Editing a nanobody against a DUF2190 family protein

The target is a DUF2190 family protein, or possibly one domain of it: MATITSTTLQGAGGRVVTRTTLTTSDTFTYNQNKGAILILDNVTAGALTVVIDGAGGSTVPVTGIGNVDVTAGYSTGSIAAGACVAIPLDSVFQYLQGVIAVTGGTGIKATLVEY

The starting nanobody, numbered sequentially along its chain, is: QVQLQESGGGLVQAGGSLTLSCAVSGLTSSTYAVGWFRQAPGKEREFVAAILWSGGNTYYTDSVKGRFTISRDNAKNTVFLQMNSLKPEDTAVYYCAARRFYNLQDIGLDDSYNYWGQGTQVTVSS

Structure prediction before any mutation:
């Protein structure tokens, strides 16, 4: 279990980012007042599906729908071997309450950026 | 250009089942969401269900939870709406719709969808 640490992009210049090799279950913290992108680079030999799930409540009201069950977490779908996906976290922030667990991605290189 | 074509509508008795299909073409990324909306005569168009193209997460309006299932066939670029335990209140024109950059905060709002099918009629007789 590792913590996926963020790299702050606000301000001038480039930054060296931290690439975290995922294990069975890894965590990060989401600050709803910032933009954040999670980048998942599948450097493994096979397709993997990653689930991102916060520890917070089981339902969240969403306009136009009603109560959305977030218990199962947000799934990336299949990330093919060699593919790299970027997830704008504010588009799925309803899943991101409390400590966020990242599962299913053993061997994937994760980069978290905040801006 | 994204294009959507619904099929599978028809007449069904109350308590029956029907599967709607939406053939989707022109998707250029996994950032799309695809949804079903319905409009009964004299009523505003309302959200039924949506599926995220990337992860397959699904969302349903409360009145159809437990009865309707949205799914997709990745190989055929087709989205399905399985409708079980149909009621006369489910009678409507059903529209398939897509949006390019989903945001869960507004995924149930019809004005957030950029691409629309032509609709398929579902009639549930009592």
């Amino acid at each position: 279990m590792a913590t996926i640490t963020s790299t702050t992009l606000q301000g001038a210049g480039g930054r060296v980012v931290t690439r975290t090799t995922l294990t069975t279950s890894d965590t990060f913290t989401y600050n709803q007042n910032k933009g954040a992108i999670l980048i998942l680079d599948n450097v493994t030999a096979g397709a993997l599906t990653v689930v991102i799930d916060g520890a917070g409540g089981s339902t969240v009201p969403v306009t136009g729908i009603g109560n959305v069950d977030v218990t199962a977490g947000y799934s990336t779908g299949s990330i093919a071997a060699g593919a790299c996906v970027a997830i704008p976290l504010d588009s799925v922030f309803q899943y991101l309450q409390g400590v966020i667990a990242v599962t299913g991605g053993t061997g994937i290189k994760a980069t978290l950026v905040e801006y | 250009q994204v294009q959507l074509q619904e099929s599978g509508g028809g007449l069904v008795q109350a308590g029956g089942s029907l599967t709607l299909s939406c053939a989707v073409s022109g998707l250029t990324s996994s950032t799309y969401a695809v949804g079903w909306f319905r409009q009964a005569p004299g009523k505003e168009r309302e959200f039924v269900a949506a599926i995220l193209w990337s992860g397959g997460n699904t969302y349903y309006t409360d009145s159809v939870k437990g009865r309707f299932t949205i799914s997709r066939d990745n190989a055929k670029n087709t989205v399905f709406l399985q409708m079980n335990s149909l009621k006369p209140e489910d009678t409507a024109v059903y529209y398939c719709a897509a949006r390019r950059f989903y945001n869960l905060q507004d995924i149930g709002l019809d004005d957030s969808y950029n691409y629309w099918g032509q609709g398929t009629q579902v009639t549930v007789s009592s």

All structures and binding effects here come from computation rather than measurement.

Round 1 tries N57H+Q105L, and the predicted association with the target deteriorates. In the starting baseline, the binder's Asn57 in CDR2 lies against target Tyr74 and hydrogen-bonds to Tyr95 and the backbone of Gly73 and Ser75. Gln105 in CDR3 rests on Phe93 of the target's helix. The variant cannot be placed reliably, so neither edit can be singled out.

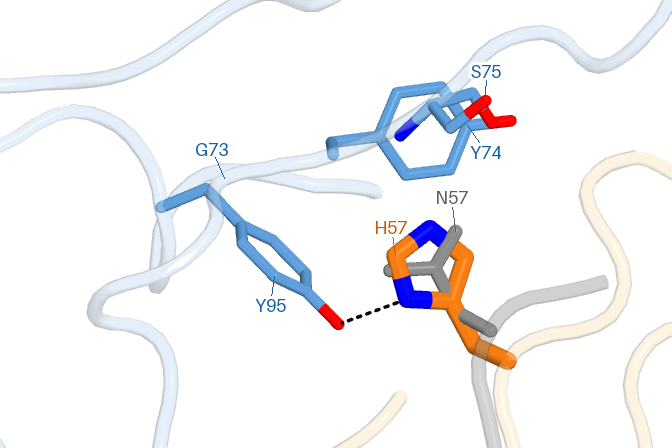
N57H near target Gly73, Tyr74, Ser75 and Tyr95, with the old side chain gray, the new one orange and the target blue. Only one of the repeated predictions is pictured each time, with dashes for its possible hydrogen bonds; the text goes by what most predictions agree on, which may be fewer bonds.

Round 2 brings G55L+Y102S, which I'd call a loser for predicted binding. The binder's Gly55 in CDR2 only grazes the target loop from Ser75 to Gly77, while Tyr102 in CDR3 leans on and hydrogen-bonds to target Tyr74. No dependable complex emerges. Serine gives up the ring and its reach, and leucine may crowd the loop.

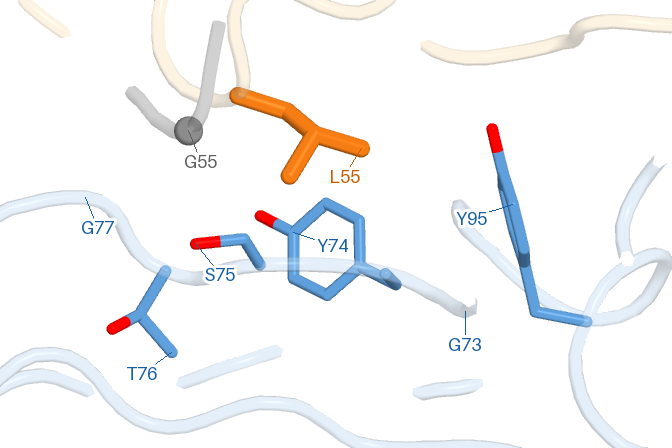
G55L beside the target's Gly73 to Gly77 loop and Tyr95.

For round 3's Y102N+G108A variant, the computed strength of binding shrinks. The binder again loses its ring beside target Tyr74, and gains a methyl group at CDR3 position 108, where glycine skims target Thr63, Gly64 and Ile65. The binding mode is uncertain, but both losing edits at 102 suggest that a small polar residue is a poor substitute.

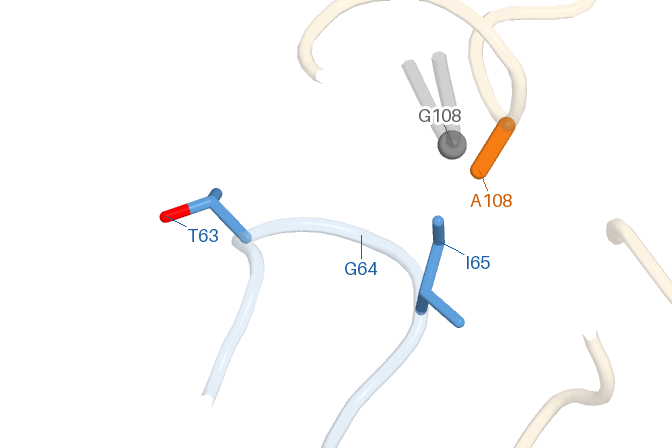
G108A beside target Thr63, Gly64 and Ile65.

With S54R+Y59F+G108L in round 4, the modelled association weakens. The binder's Ser54 in CDR2 lightly brushes target Tyr74, Thr76 and Gly77. Tyr59, also in CDR2, sits against target Val68 and Tyr95 and hydrogen-bonds to the latter, which phenylalanine's side chain cannot do. Added charge at 54 or bulk at 108 could also hurt, and there is no trustworthy structure to separate these possibilities.

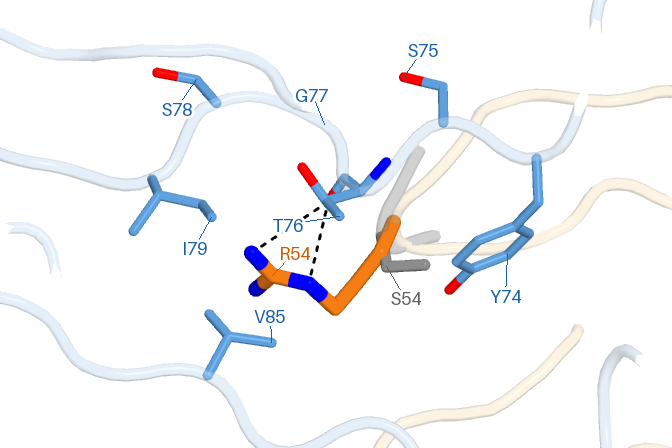
S54R near target Tyr74 to Ile79 and Val85.

Round 5 combines S54R+G55H+N57F, and I'd count it a loss for predicted binding. Three small CDR2 residues facing the target's Tyr74 loop become large, and the side chain at 57 can no longer hydrogen-bond. The variant finds no convincing position, perhaps because of crowding or those missing bonds.

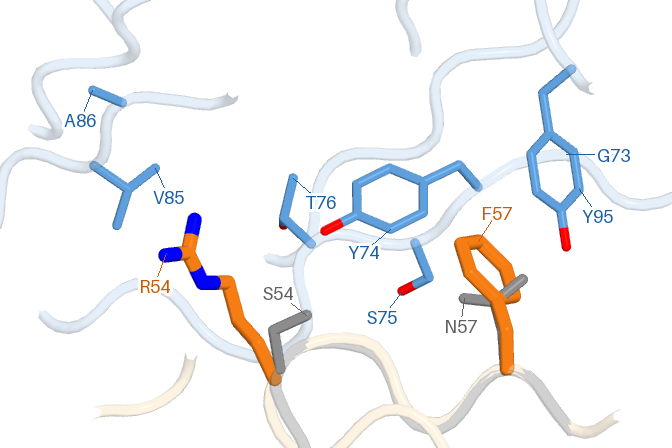
N57F and S54R, laid onto the baseline's pose, near target Gly73 to Thr76, Val85 and Tyr95.

For the S54F+N57H variant of round 6, predicted binding grows much stronger, and this becomes the baseline. Where serine hardly reached the target, the binder's Phe54 nestles against Tyr74, Thr76 and the strand residues Val85 and Ile87. His57 lies along target Tyr74 and Ser75, keeping the bond to the Ser75 backbone but dropping those to Gly73 and Tyr95. The binder's Tyr59 also picks up target Ile65. Covering a greasy patch with a ring is a plausible source of the gain, although neither edit is tested alone. N57H also appeared in the losing round 1, so its company evidently matters.

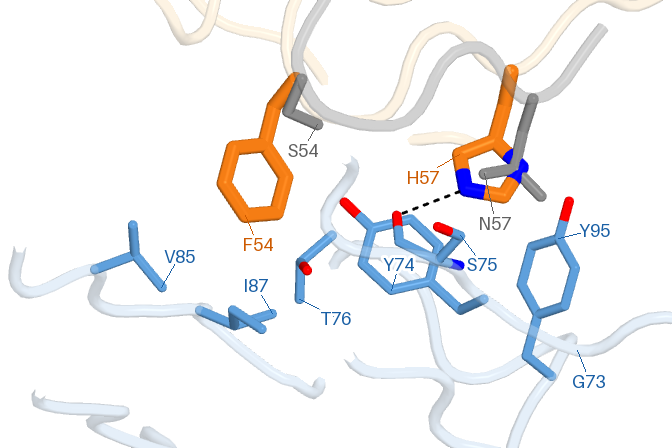
N57H and S54F among target Gly73 to Thr76, Val85, Ile87 and Tyr95.

With F54S+H57F in round 7, the predicted association deteriorates sharply. The binder gives up the ring covering target Val85 and Ile87, along with the histidine that bonds to the Ser75 backbone. No reliable complex forms in the model, suggesting that a phenylalanine at 57 cannot stand in for one at 54.

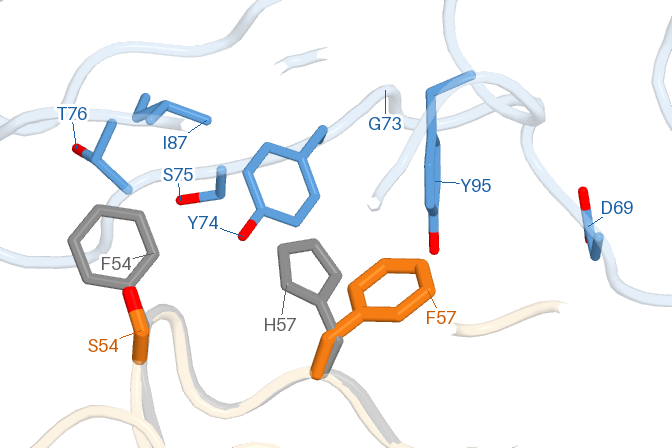
H57F and F54S, laid onto the baseline's pose, near target Gly73 to Thr76, Ile87 and Tyr95.

Round 8 tests F54S+N103Y+L104Y, which I'd call a heavy loser for computed binding. In the baseline's CDR3, Asn103 just brushes target Asp90 and Ser91, while Leu104 tucks against Gln94 and Tyr95 and forms a backbone-to-backbone hydrogen bond with Ser91. The variant's placement is unresolved. Two tyrosines may crowd this helix, but losing Phe54 could be enough.

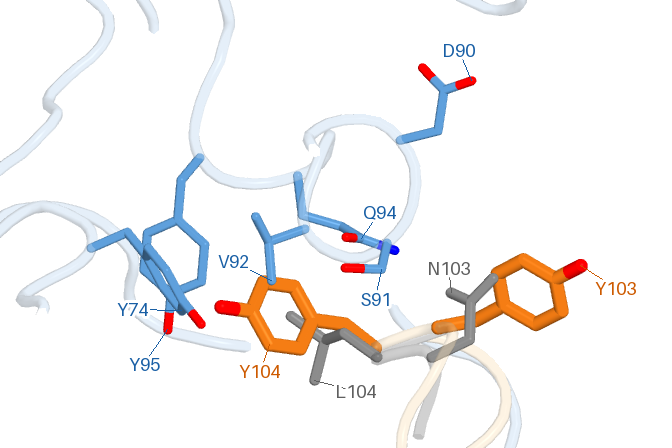
L104Y and N103Y, laid onto the baseline's pose, near target Tyr74 and the Asp90 to Tyr95 helix.

For G55A+L104P in round 9, the expected strength of binding shrinks greatly, again without a credible complex. Proline lacks an amide hydrogen and restricts the backbone, so it could upset the bond between binder position 104 and target Ser91. Alanine at 55 may also strain CDR2 beside the Ser75 loop.

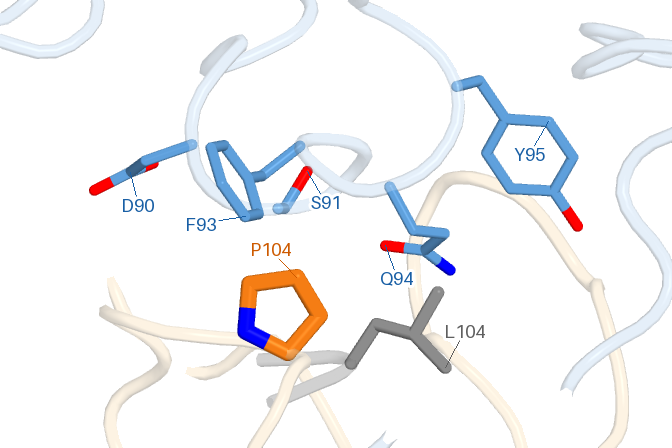
L104P beside target Asp90, Ser91, Phe93, Gln94 and Tyr95.

With L52E+Y102F in round 10, the modelled association improves, and both edits join the baseline. The binder's Leu52 in CDR2 touched target Tyr74 at the start but has no stable contact in the round 6 design. Glu52 lies against that tyrosine and hydrogen-bonds to it. Meanwhile, position 102 gives up its own bond to Tyr74, and Phe102 settles on target Val92. The pair seems to divide the work, with a carboxylate serving the tyrosine and a nonpolar ring serving the valine.

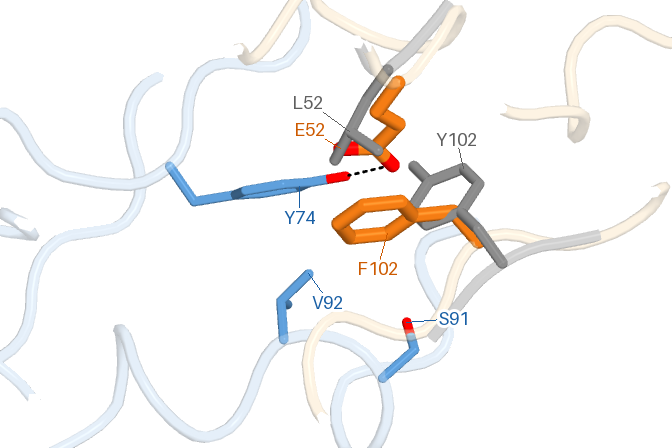
Y102F and L52E with target Tyr74, Ser91 and Val92.

Round 11 tries A33P+F101Y, which I'd call neutral for predicted binding, so the baseline stays. Neither binder position, 33 in CDR1 or 101 in CDR3, holds a lasting target contact before or after. Nearby, the binder's Phe102 gains a backbone hydrogen bond to target Ser91 while Asn103 loses its contact there, changes that may offset each other.

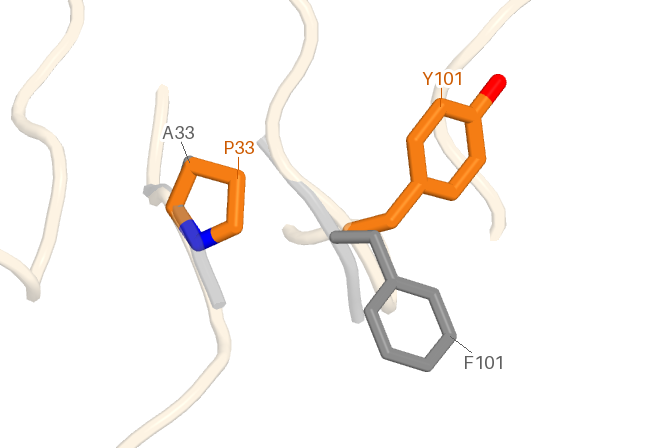
A33P and F101Y, with no target residue close enough to be drawn.

For round 12's F102W+L104K variant, computed binding falls steeply. The binder's ring against target Val92 becomes larger, and a charged lysine replaces the leucine against Gln94 and Tyr95. With no dependable structure the cause stays open, though every replacement of Leu104 so far belongs to a much poorer design.

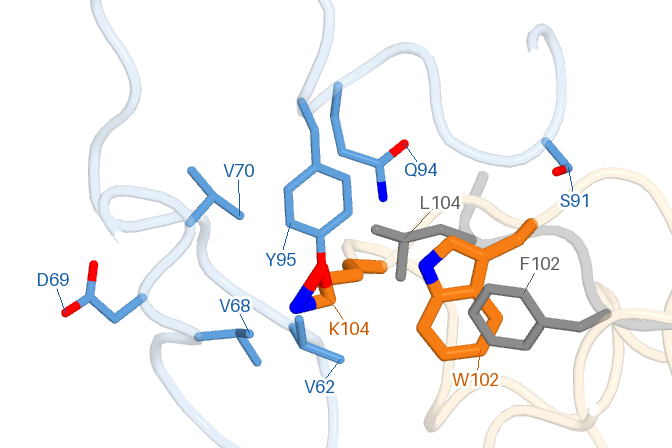
L104K and F102W near target Val62, Val68, Ser91, Gln94 and Tyr95.

With V34I+Y59W+R99A in round 13, the predicted association strengthens, and all three edits carry forward. Binder positions 34 in CDR1 and 99 in CDR3 have no consistent target contact either way. Trp59 keeps the contact with target Val68 and hydrogen-bonds to Tyr95, though it no longer lies against that ring. Unlike phenylalanine, tryptophan retains a hydrogen-bond donor. Elsewhere, the binder's framework Asp62 gains a bond to target Asn67 and Phe102 reaches Ser91, while Phe54 leaves Tyr74 and His57 loses its Ser75 bond. These mixed shifts do not show which edit helps.

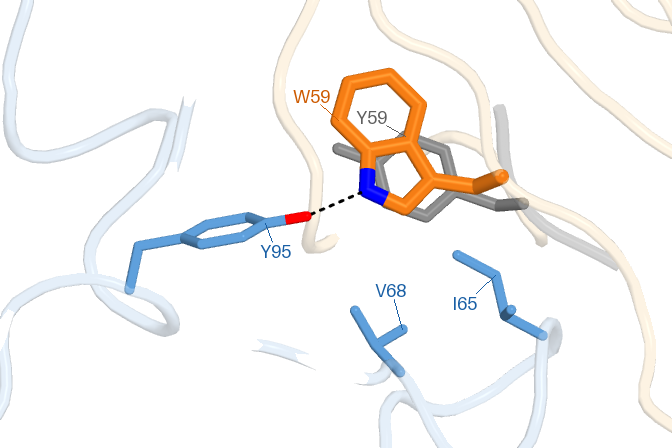
Y59W with target Ile65, Val68 and Tyr95.

Round 14 makes E52I+F54L, and I'd call it a major loss for modelled binding. The binder's Ile52 only grazes target Tyr74, without glutamate's hydrogen bond. Leu54 fails to hold Thr76, Val85 or Ile87 as the ring did. Being hydrophobic is apparently not enough at 54, where reach and shape probably count too.

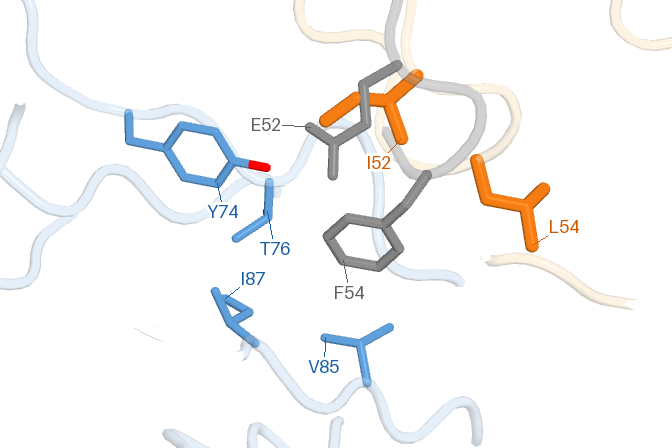
F54L and E52I with target Tyr74, Thr76, Val85 and Ile87.

For F102L+L109K in round 15, the predicted strength of binding drops far below the baseline. The binder's Leu102 loses target Val92 and scarcely meets Ser91. Further along CDR3, Lys109 gives up leucine's contact with target Thr63. The binder's Asp62 also loses its bond to Asn67. Phe54 regains target Tyr74 and His57 its Ser75 bond, but these seem not to compensate.

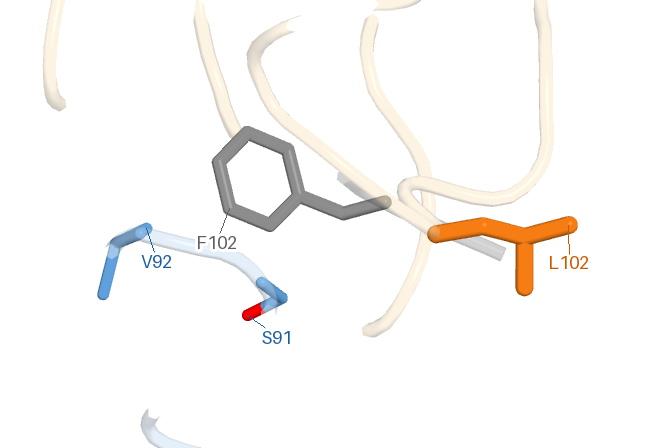
F102L beside target Ser91 and Val92.

With E52A+H57W in round 16, the computed association deteriorates badly. The binder's Trp57 keeps histidine's contacts with target Tyr74 and Ser75, adding Tyr95 and a bond to the Ser75 backbone. However, Ala52 lets go of Tyr74, and Phe54 slips off target Thr76 and Ile87. A richer set of contacts at one position can evidently accompany a poorer interface overall.

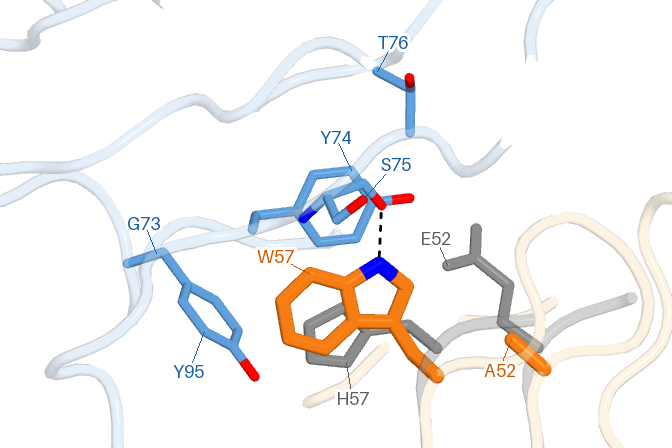
H57W and E52A with target Gly73 to Thr76 and Tyr95.

The best design comes from round 13 and carries V34I+L52E+S54F+N57H+Y59W+R99A+Y102F. It is predicted to bind far better than the start, with a confidently modelled interface: QVQLQESGGGLVQAGGSLTLSCAVSGLTSSTYAIGWFRQAPGKEREFVAAIEWFGGHTWYTDSVKGRFTISRDNAKNTVFLQMNSLKPEDTAVYYCAAARFFNLQDIGLDDSYNYWGQGTQVTVSS

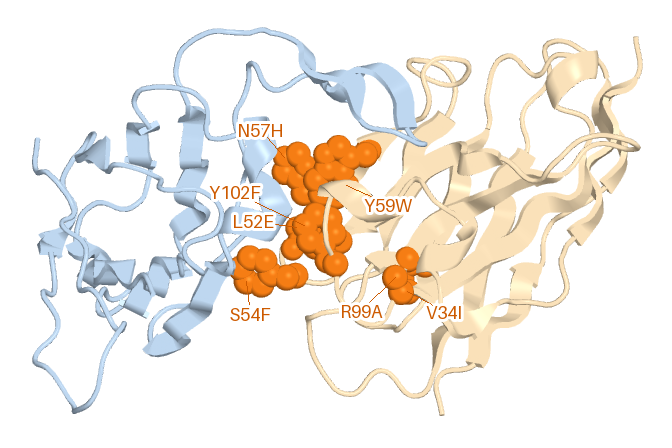
The final complex, with the target pale blue, the binder pale orange and the side chains that differ from the start as orange spheres.

In CDR2, the predictions favor phenylalanine at 54 to cover the target's Thr76, Val85 and Ile87, glutamate at 52 to bond with Tyr74, and histidine at 57 along Tyr74 and Ser75. Position 59 appears to suit an aromatic residue that can touch target Val68 and hydrogen-bond to Tyr95.

In CDR3, they favor phenylalanine at 102 against target Ser91 and Val92, and leucine at 104 against Gln94 and Tyr95, with its backbone bonded to Ser91. The best design also keeps Asn103 and Gln105 on that helix, Leu109 on target Thr63, and Ile107 with framework Phe47 on target Ile65. Framework Thr61, Asp62 and Lys65 add hydrogen bonds to the target's Ile65 to Asn67 strand.

The predictions disfavor designs that lose the ring at 54 or 102, swap Glu52 for a nonpolar residue, put phenylalanine or tryptophan at 57, replace Leu104, enlarge Gly55 or Gly108, or put a positive charge at 54 or 109. Every round changes several residues, so these preferences are inferred from combinations.